The target is a bacterial phosphoribosyl-AMP cyclohydrolase, an enzyme of histidine biosynthesis. The site is a largely polar surface built from loops and neighbouring stretches of strand and helix.

Target sequence: MSRKWLNKVKWDDHGLVPVIVQEQGSNDVLMFAFMNREALQKTVETGEAVFWSRSRKRLWHKGEESGHIQQVHEIRLDCDEDVVLLRVTQVGGIACHTGRHACFFQKFEGTAEDGDWHTVEPVLKNPDDIYAGKPGHNHE

Starting design, an 84-residue minibinder: PPYDNMSPEEEREFIEGTALFVLDDMEYTRNELVEILEEKGEEGLREVLREVLEEPAFSNYYSKRQRRLLVERFVALAEERRRQ

Predicted complex (target, then binder):
């Protein structure tokens, strides 16, 4: 029998649900992604965020290869049952492929007539942090 | 590029140490690299990896030489995983 709780989700025409990922504690929005049924089921089973990659058309277990996973503390469904919220700990503190804490780093500033997008978050990925503990790396 | 003051050996060690983080950011697993390797051969796998690494998310942070080293590291990781 299918699991009743999976059927509560209002999956879109492609069998997907949008997912907001929020950092436990800070409440920062880290990223936006998608899940299919299998991704949500695996997320519940593992306690780690698993998404559906639209570009690769596969399950995407965030951080599986490096160990920088998103440990899931809560899974919430919105009032219309068509958006999922994950509250997570981001192992390593960098959720975005740009090396930033979060993917929402461009801020609109100005008016409709003269506004633009500005980068307001730093790149945190640092060679010295990646290199920590490697022979020869820390020598000048 | 933020990673350009390294000896050749330091650069290889850097690439080896960061490869799995980059693979995660590319949204691939080693098992998926094996699948591509088996389906398309080594040069087919290289072509897929080169294309992904040309995206700004990677080309803004890794030099052309470093991206070539990453491609070869991923091929090696795929071959190693296939033997397991």
């Amino acid at each position: 029998m299918s699991r009743k709780w999976l059927n509560k989700v209002k999956w879109d025409d492609h069998g997907l649900v949008p997912v907001i990922v929020q950092e436990q504690g800070s409440n920062d929005v880290l990223m936006f992604a998608f899940m299919n049924r299998e991704a949500l089921q695996k997320t519940v089973e593992t306690g780690e965020a698993v998404f559906w990659s639209r570009s690769r058309k596969r399950l995407w277990h965030k951080g599986e290869e490096s160990g920088h996973i998103q440990q899931v503390h809560e899974i919430r469904l919105d009032c219309d049952e068509d958006v999922v919220l994950l509250r997570v700990t981001q192992v390593g503190g960098i959720a975005c492929h740009t090396g930033r804490h979060a993917c929402f780093f461009q801020k609109f500033e100005g008016t409709a007539e003269d506004g633009d997008w500005h980068t307001v978050e730093p790149v945190l990925k640092n060679p010295d942090d990646i290199y920590a503990g490697k022979p020869g790396h820390n020598h000048e | 590029p933020p990673y350009d003051n390294m000896s050749p050996e330091e650069e290889r060690e850097f690439i080896e140490g960061t490869a799995l983080f980059v693979l995660d950011d590319m949204e691939y697993t080693r098992n998926e690299l094996v699948e591509i390797l088996e389906e398309k051969g080594e040069e087919g796998l290289r072509e897929v990896l080169r294309e992904v690494l040309e995206e700004p998310a990677f080309s803004n942070y890794y030099s052309k030489r470093q991206r070539r080293l990453l491609v070869e590291r991923f091929v090696a990781l795929a071959e190693e995983r296939r033997r397991q």

At the outset, the binder's first helix and the loop after it lie across target residues S53, R56, W60, E65, S66 and H68. Its second helix reaches the target's R58 and E65, and a later loop meets the target's H97, T98 and K125. All structures and binding effects described here are computational predictions, not experimental results.

## Mutant 1: E27D

E27D shortens a binder loop residue that hydrogen-bonds to target S53 and rests against W60. The modelled interaction gets much weaker, and the starting design remains the current lead. The mutant cannot be placed reliably on the target. Since the charge is unchanged, the likely problem is lost reach.

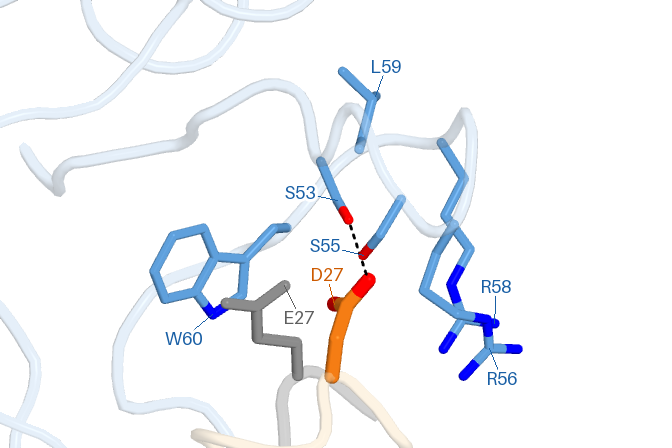
E27D beside target S53, R56 and W60, with the old side chain in gray, the new one in orange and target residues in blue. Throughout, dashed lines are the polar contacts of just the one model drawn; the description keeps to bonds found in a majority of the models.

## Mutant 2: Y3R, E10H, L23I

Y3R replaces a tyrosine that grazes target K125, E10H a glutamate with no lasting contact, and L23I a leucine lying against target E65. Together they make the modelled interaction far weaker. No dependable bound arrangement emerges, so contacts cannot show which substitution is responsible.

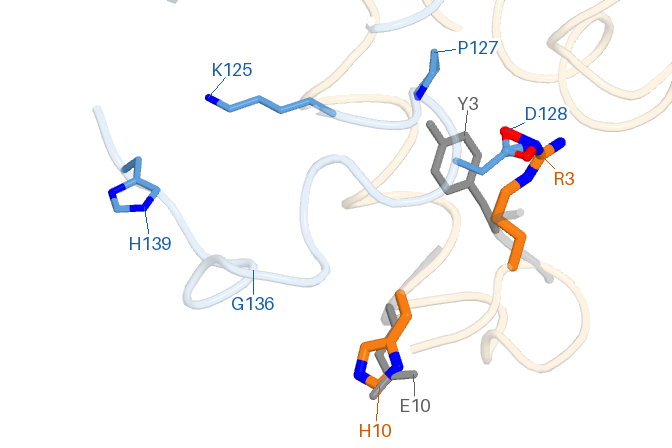
Y3R and E10H, with target K125, P127 and D128.

## Mutant 3: F14K, R30I, E32D

F14K removes a ring that touches target I130, while R30I and E32D change residues salt-bridged to target E65 and R58, respectively. The modelled interaction weakens. The binder moves, and its K14 meets target N126 instead. Binder D32 keeps its salt bridge, whereas I30 still touches target E65 and bonds through the backbone but cannot pair charges. Losing that pairing and the aromatic contact may both contribute.

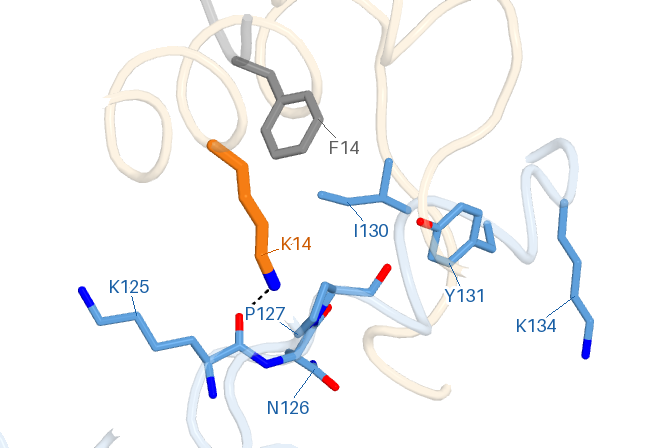
F14K among target N126, P127 and I130.

## Mutant 4: E13I

E13I puts isoleucine at a position in the binder's first helix that has no consistent target partner. The result is a weaker modelled interaction. The isoleucine finds no partner either. Elsewhere, binder Y62 loses its hydrogen bond to target K125, while binder D25 gains bonds to target K62 and H97. These mixed changes do not explain the outcome.

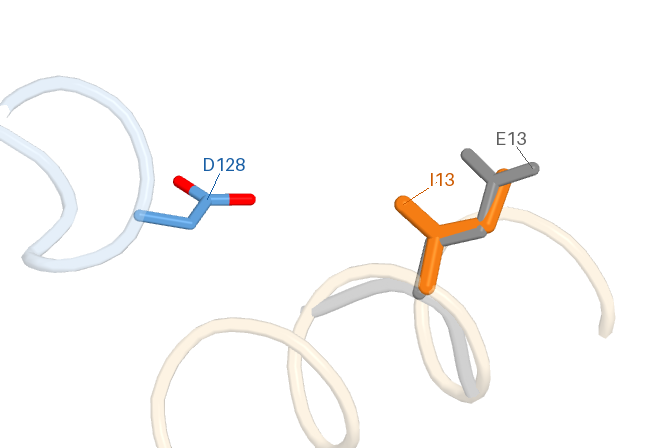
E13I and target D128, with the old binder superimposed on the new pose.

## Mutant 5: F14K, D24E

F14K again removes the ring next to target I130. D24E lengthens an aspartate that nestles against target G63 and E65, hydrogen-bonding to the E65 and S66 backbone and the S66 side chain. The modelled interaction becomes much weaker, with no convincing placement. An extra methylene could push the carboxylate out of register, although F14K may share the blame.

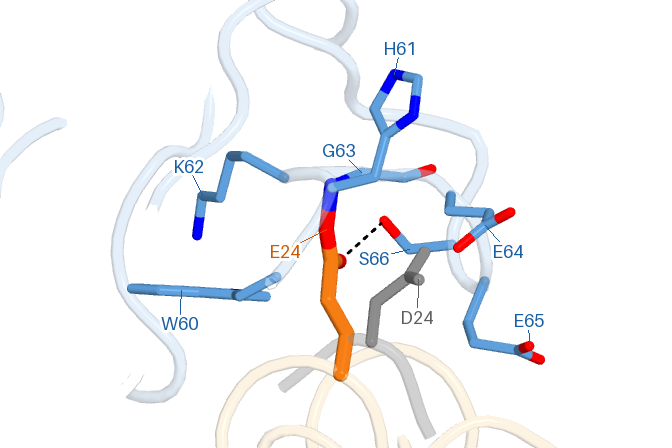
D24E beside target G63, E65 and S66.

## Mutant 6: D25L

D25L exchanges an aspartate touching target H97 for a hydrophobic side chain of similar shape. This weakens the modelled interaction. Leucine still meets H97, but the binder settles differently, gaining some contacts while its M26 and Y62 lose hydrogen bonds to target R56 and K125. A polar residue probably suits this spot better.

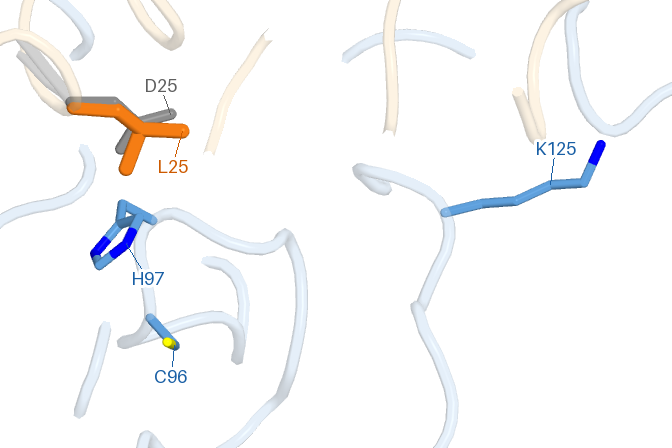
D25L with target C96, H97 and K125.

## Mutant 7: G17Q, F21D, D24H

G17Q adds a side chain where there is no regular contact, F21D replaces a ring against target S66 and H68, and D24H replaces the aspartate bonded to target E65 and S66. The modelled interaction is far weaker, and the binder's position becomes uncertain. Loss of the ring's packing and of the carboxylate's hydrogen bonds are both plausible causes.

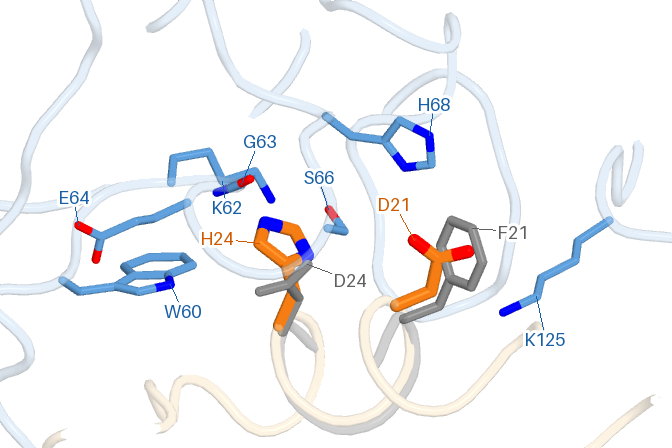
D24H and F21D near target G63, S66 and H68.

## Mutant 8: D24S, R30L

D24S and R30L alter binder residues that hold target E65, the aspartate through that residue's backbone and the arginine partly through a salt bridge. The pair weakens the modelled interaction greatly, leaving no well-defined complex. Serine may be too short to reproduce the aspartate's bonds, and leucine offers no charge.

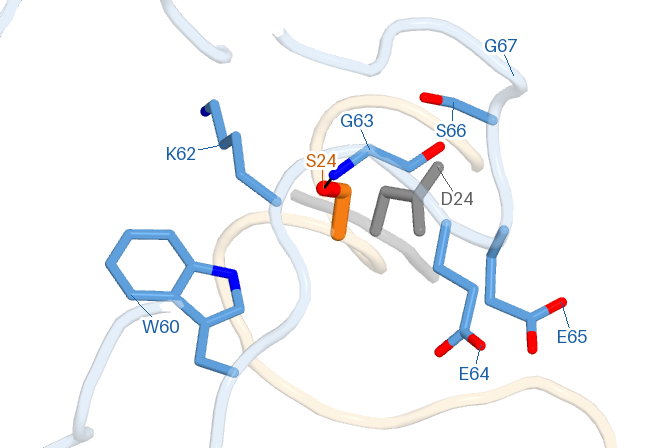
D24S alongside target G63, E65 and S66.

## Mutant 9: Y3F, D24K

Y3F takes the hydroxyl from the tyrosine that skims target K125, and D24K reverses the charge facing target E65 and S66. Again the modelled interaction gets much weaker, without a trustworthy pose. Lysine cannot accept hydrogen bonds as aspartate does. Every replacement of binder D24 has fared this way, suggesting a specific fit, although each came with other substitutions.

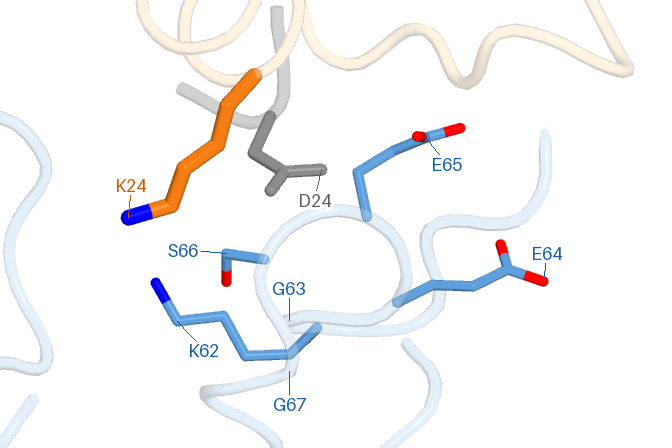
D24K next to target K62, E65 and S66.

## Mutant 10: L23I

L23I, now alone, moves the branch point of the side chain resting on target E65. The modelled interaction gets weaker, though less so than in mutant 2. Isoleucine only brushes E65, and as the binder repositions, its L20, D24 and T29 also lose their packing there. Leucine's shape seems to help seat this whole patch.

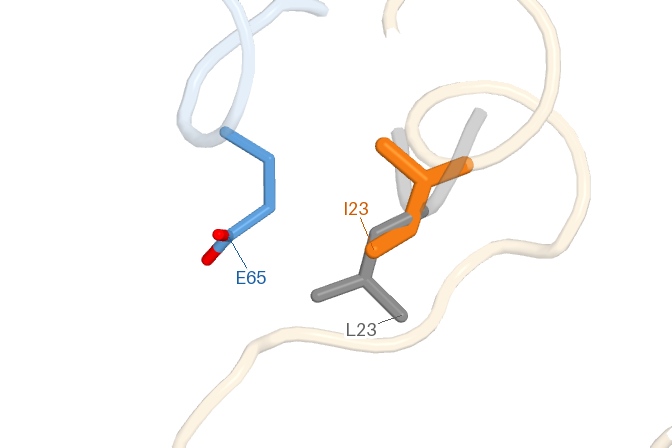
L23I and target E65.

## Mutant 11: F21M, E27M, E32K

F21M replaces the ring against target S66 and H68, E27M the glutamate at target S53 and W60, and E32K the salt-bridge partner of target R58. The modelled interaction gets stronger, and this mutant becomes the current lead.

Binder M21 touches target H68, I94 and K125. Binder M27 lies along target S53, R56 and W60, with a backbone hydrogen bond to R58. The flexible methionines may fit these surfaces well enough to offset the like charges of binder K32 and target R58, but the individual contributions cannot be separated.

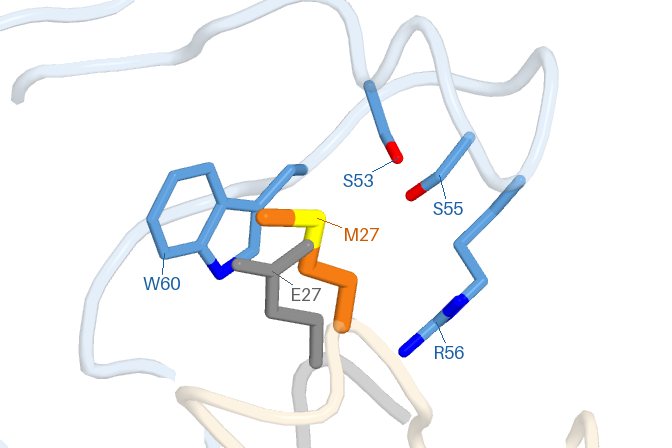
E27M among target S53, R56 and W60.

## Mutant 12: P1M

P1M changes the binder's first residue, which makes no persistent contact. The modelled interaction strengthens, so the substitution joins the current lead. Methionine does not engage the target either. Binder A57 and Y62 regain contacts with target H97 and K125, while others with target H97 and F105 disappear. Any benefit appears indirect.

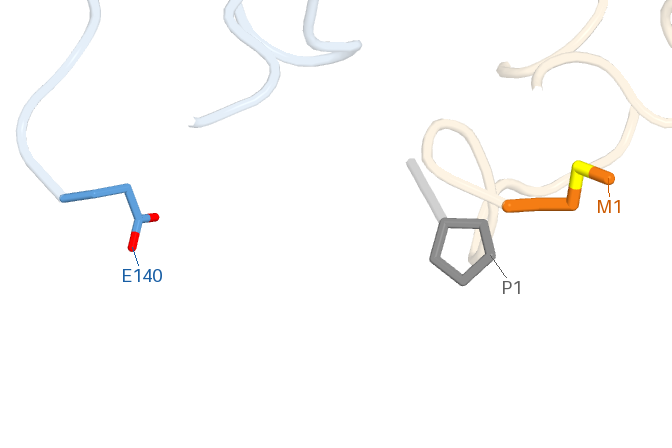
P1M with target E140.

## Mutant 13: P2A, V52T

P2A removes a proline resting on target V123, and V52T makes a third-helix residue at the fringe of target R56 more polar. A much weaker modelled interaction follows, and neither is kept. Binder T52 remains marginal, but A2 lets go of target V123, and binder T18 and M21 lose target K125. The rigid proline may help position the amino terminus, though threonine could also unsettle its helix.

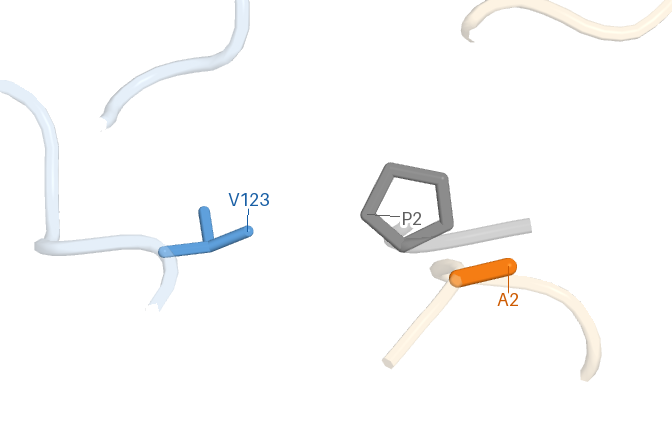
P2A beside target V123.

## Mutant 14: S7T, E42I

S7T in the binder's opening loop and E42I in its third helix both replace residues without a stable target contact. The modelled interaction comes out stronger, and both enter the current lead. Neither new side chain engages the target, and binder D25 loses its salt bridge to target K62, so the contacts leave this gain unexplained.

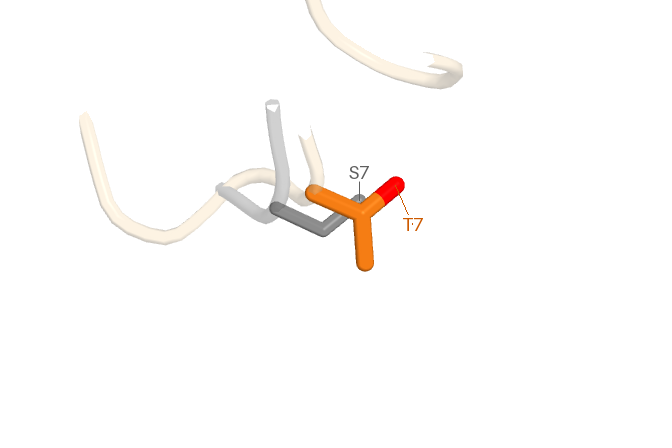
S7T, with no target residue near enough to be drawn.

## Mutant 15: D4E, M27E

D4E lengthens a loop residue with no regular partner, and M27E restores glutamate where methionine lies along target S53, R56 and W60. Compared with the current lead, the modelled interaction is much weaker. Binder E4 stays unengaged, while E27 hydrogen-bonds to target S53 and S55 but leaves R56. The binder also moves, losing contacts with target P127, Y131 and H97. The new bonds may not repay the cost of partly desolvating a charge, though an effect of D4E cannot be excluded.

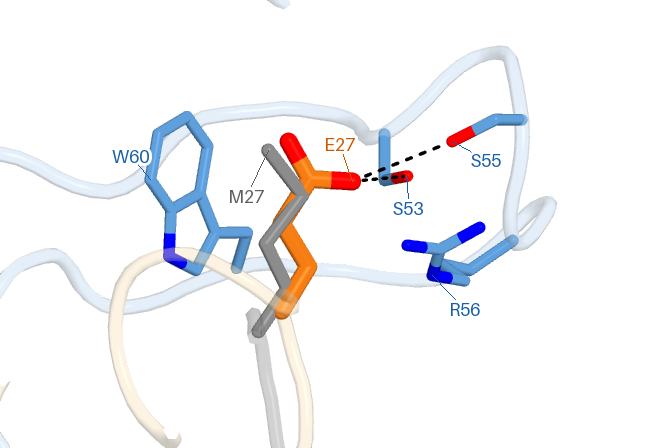
M27E with target S53, S55, R56 and W60.

## Mutant 16: T18D, M21N

T18D replaces a threonine hydrogen-bonded to target K125, and M21N the methionine touching target H68, I94 and K125. The modelled interaction weakens sharply, so the current lead stands. In an altered pose, binder D18 forms a salt bridge with target K125, and binder N21 hydrogen-bonds to target S66 and H68. These polar bonds apparently fail to replace methionine's nonpolar packing, although either substitution could be at fault.

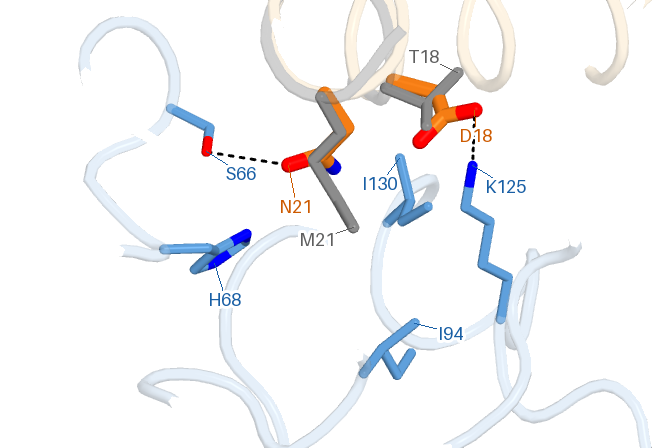
M21N and T18D among target S66, H68, I94 and K125.

## What the target asks of a binder

The best design is mutant 14, which carries P1M, S7T, F21M, E27M, E32K and E42I. Its modelled interaction is much stronger than that of the starting design, and its interface is predicted with confidence.

Final sequence: MPYDNMTPEEEREFIEGTALMVLDDMMYTRNKLVEILEEKGIEGLREVLREVLEEPAFSNYYSKRQRRLLVERFVALAEERRRQ

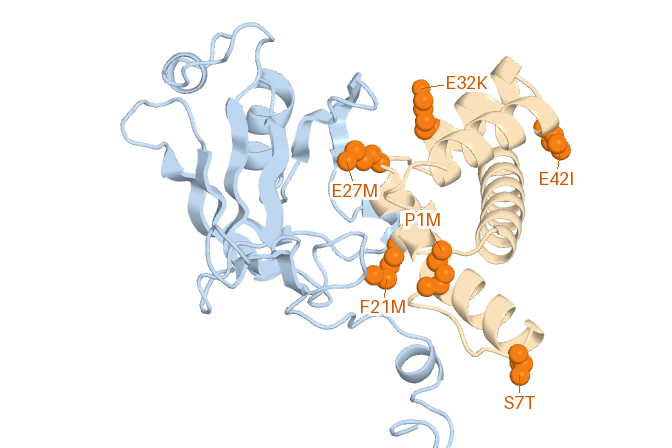
The final complex, with the target in pale blue, the binder in pale orange and side chains that differ from the start as orange spheres.

The predictions favor a precise polar anchor surrounded by close packing. Aspartate at binder position 24 bonds to target E65 and S66, supported by leucine at 23 and arginine at 30. On either side, the best designs carry long, flexible, nonpolar side chains: methionine at 21 against target H68 and I94, and at 27 against target W60 and R56. The predictions also favor keeping binder D25 beside target H97 and, on evidence from combined substitutions only, binder P2, F14 and T18 against target V123, I130 and K125, respectively.

They argue against replacing binder D24, and against isoleucine at 13 or 23, leucine at 25, short polar residues at 21 and acidic residues at 27. Extra hydrogen bonds or salt bridges do not ensure stronger predicted binding, particularly when packing is lost. The gains that accompany substitutions at binder positions 1, 7 and 42 involve no direct contact and offer no clear side-chain rule.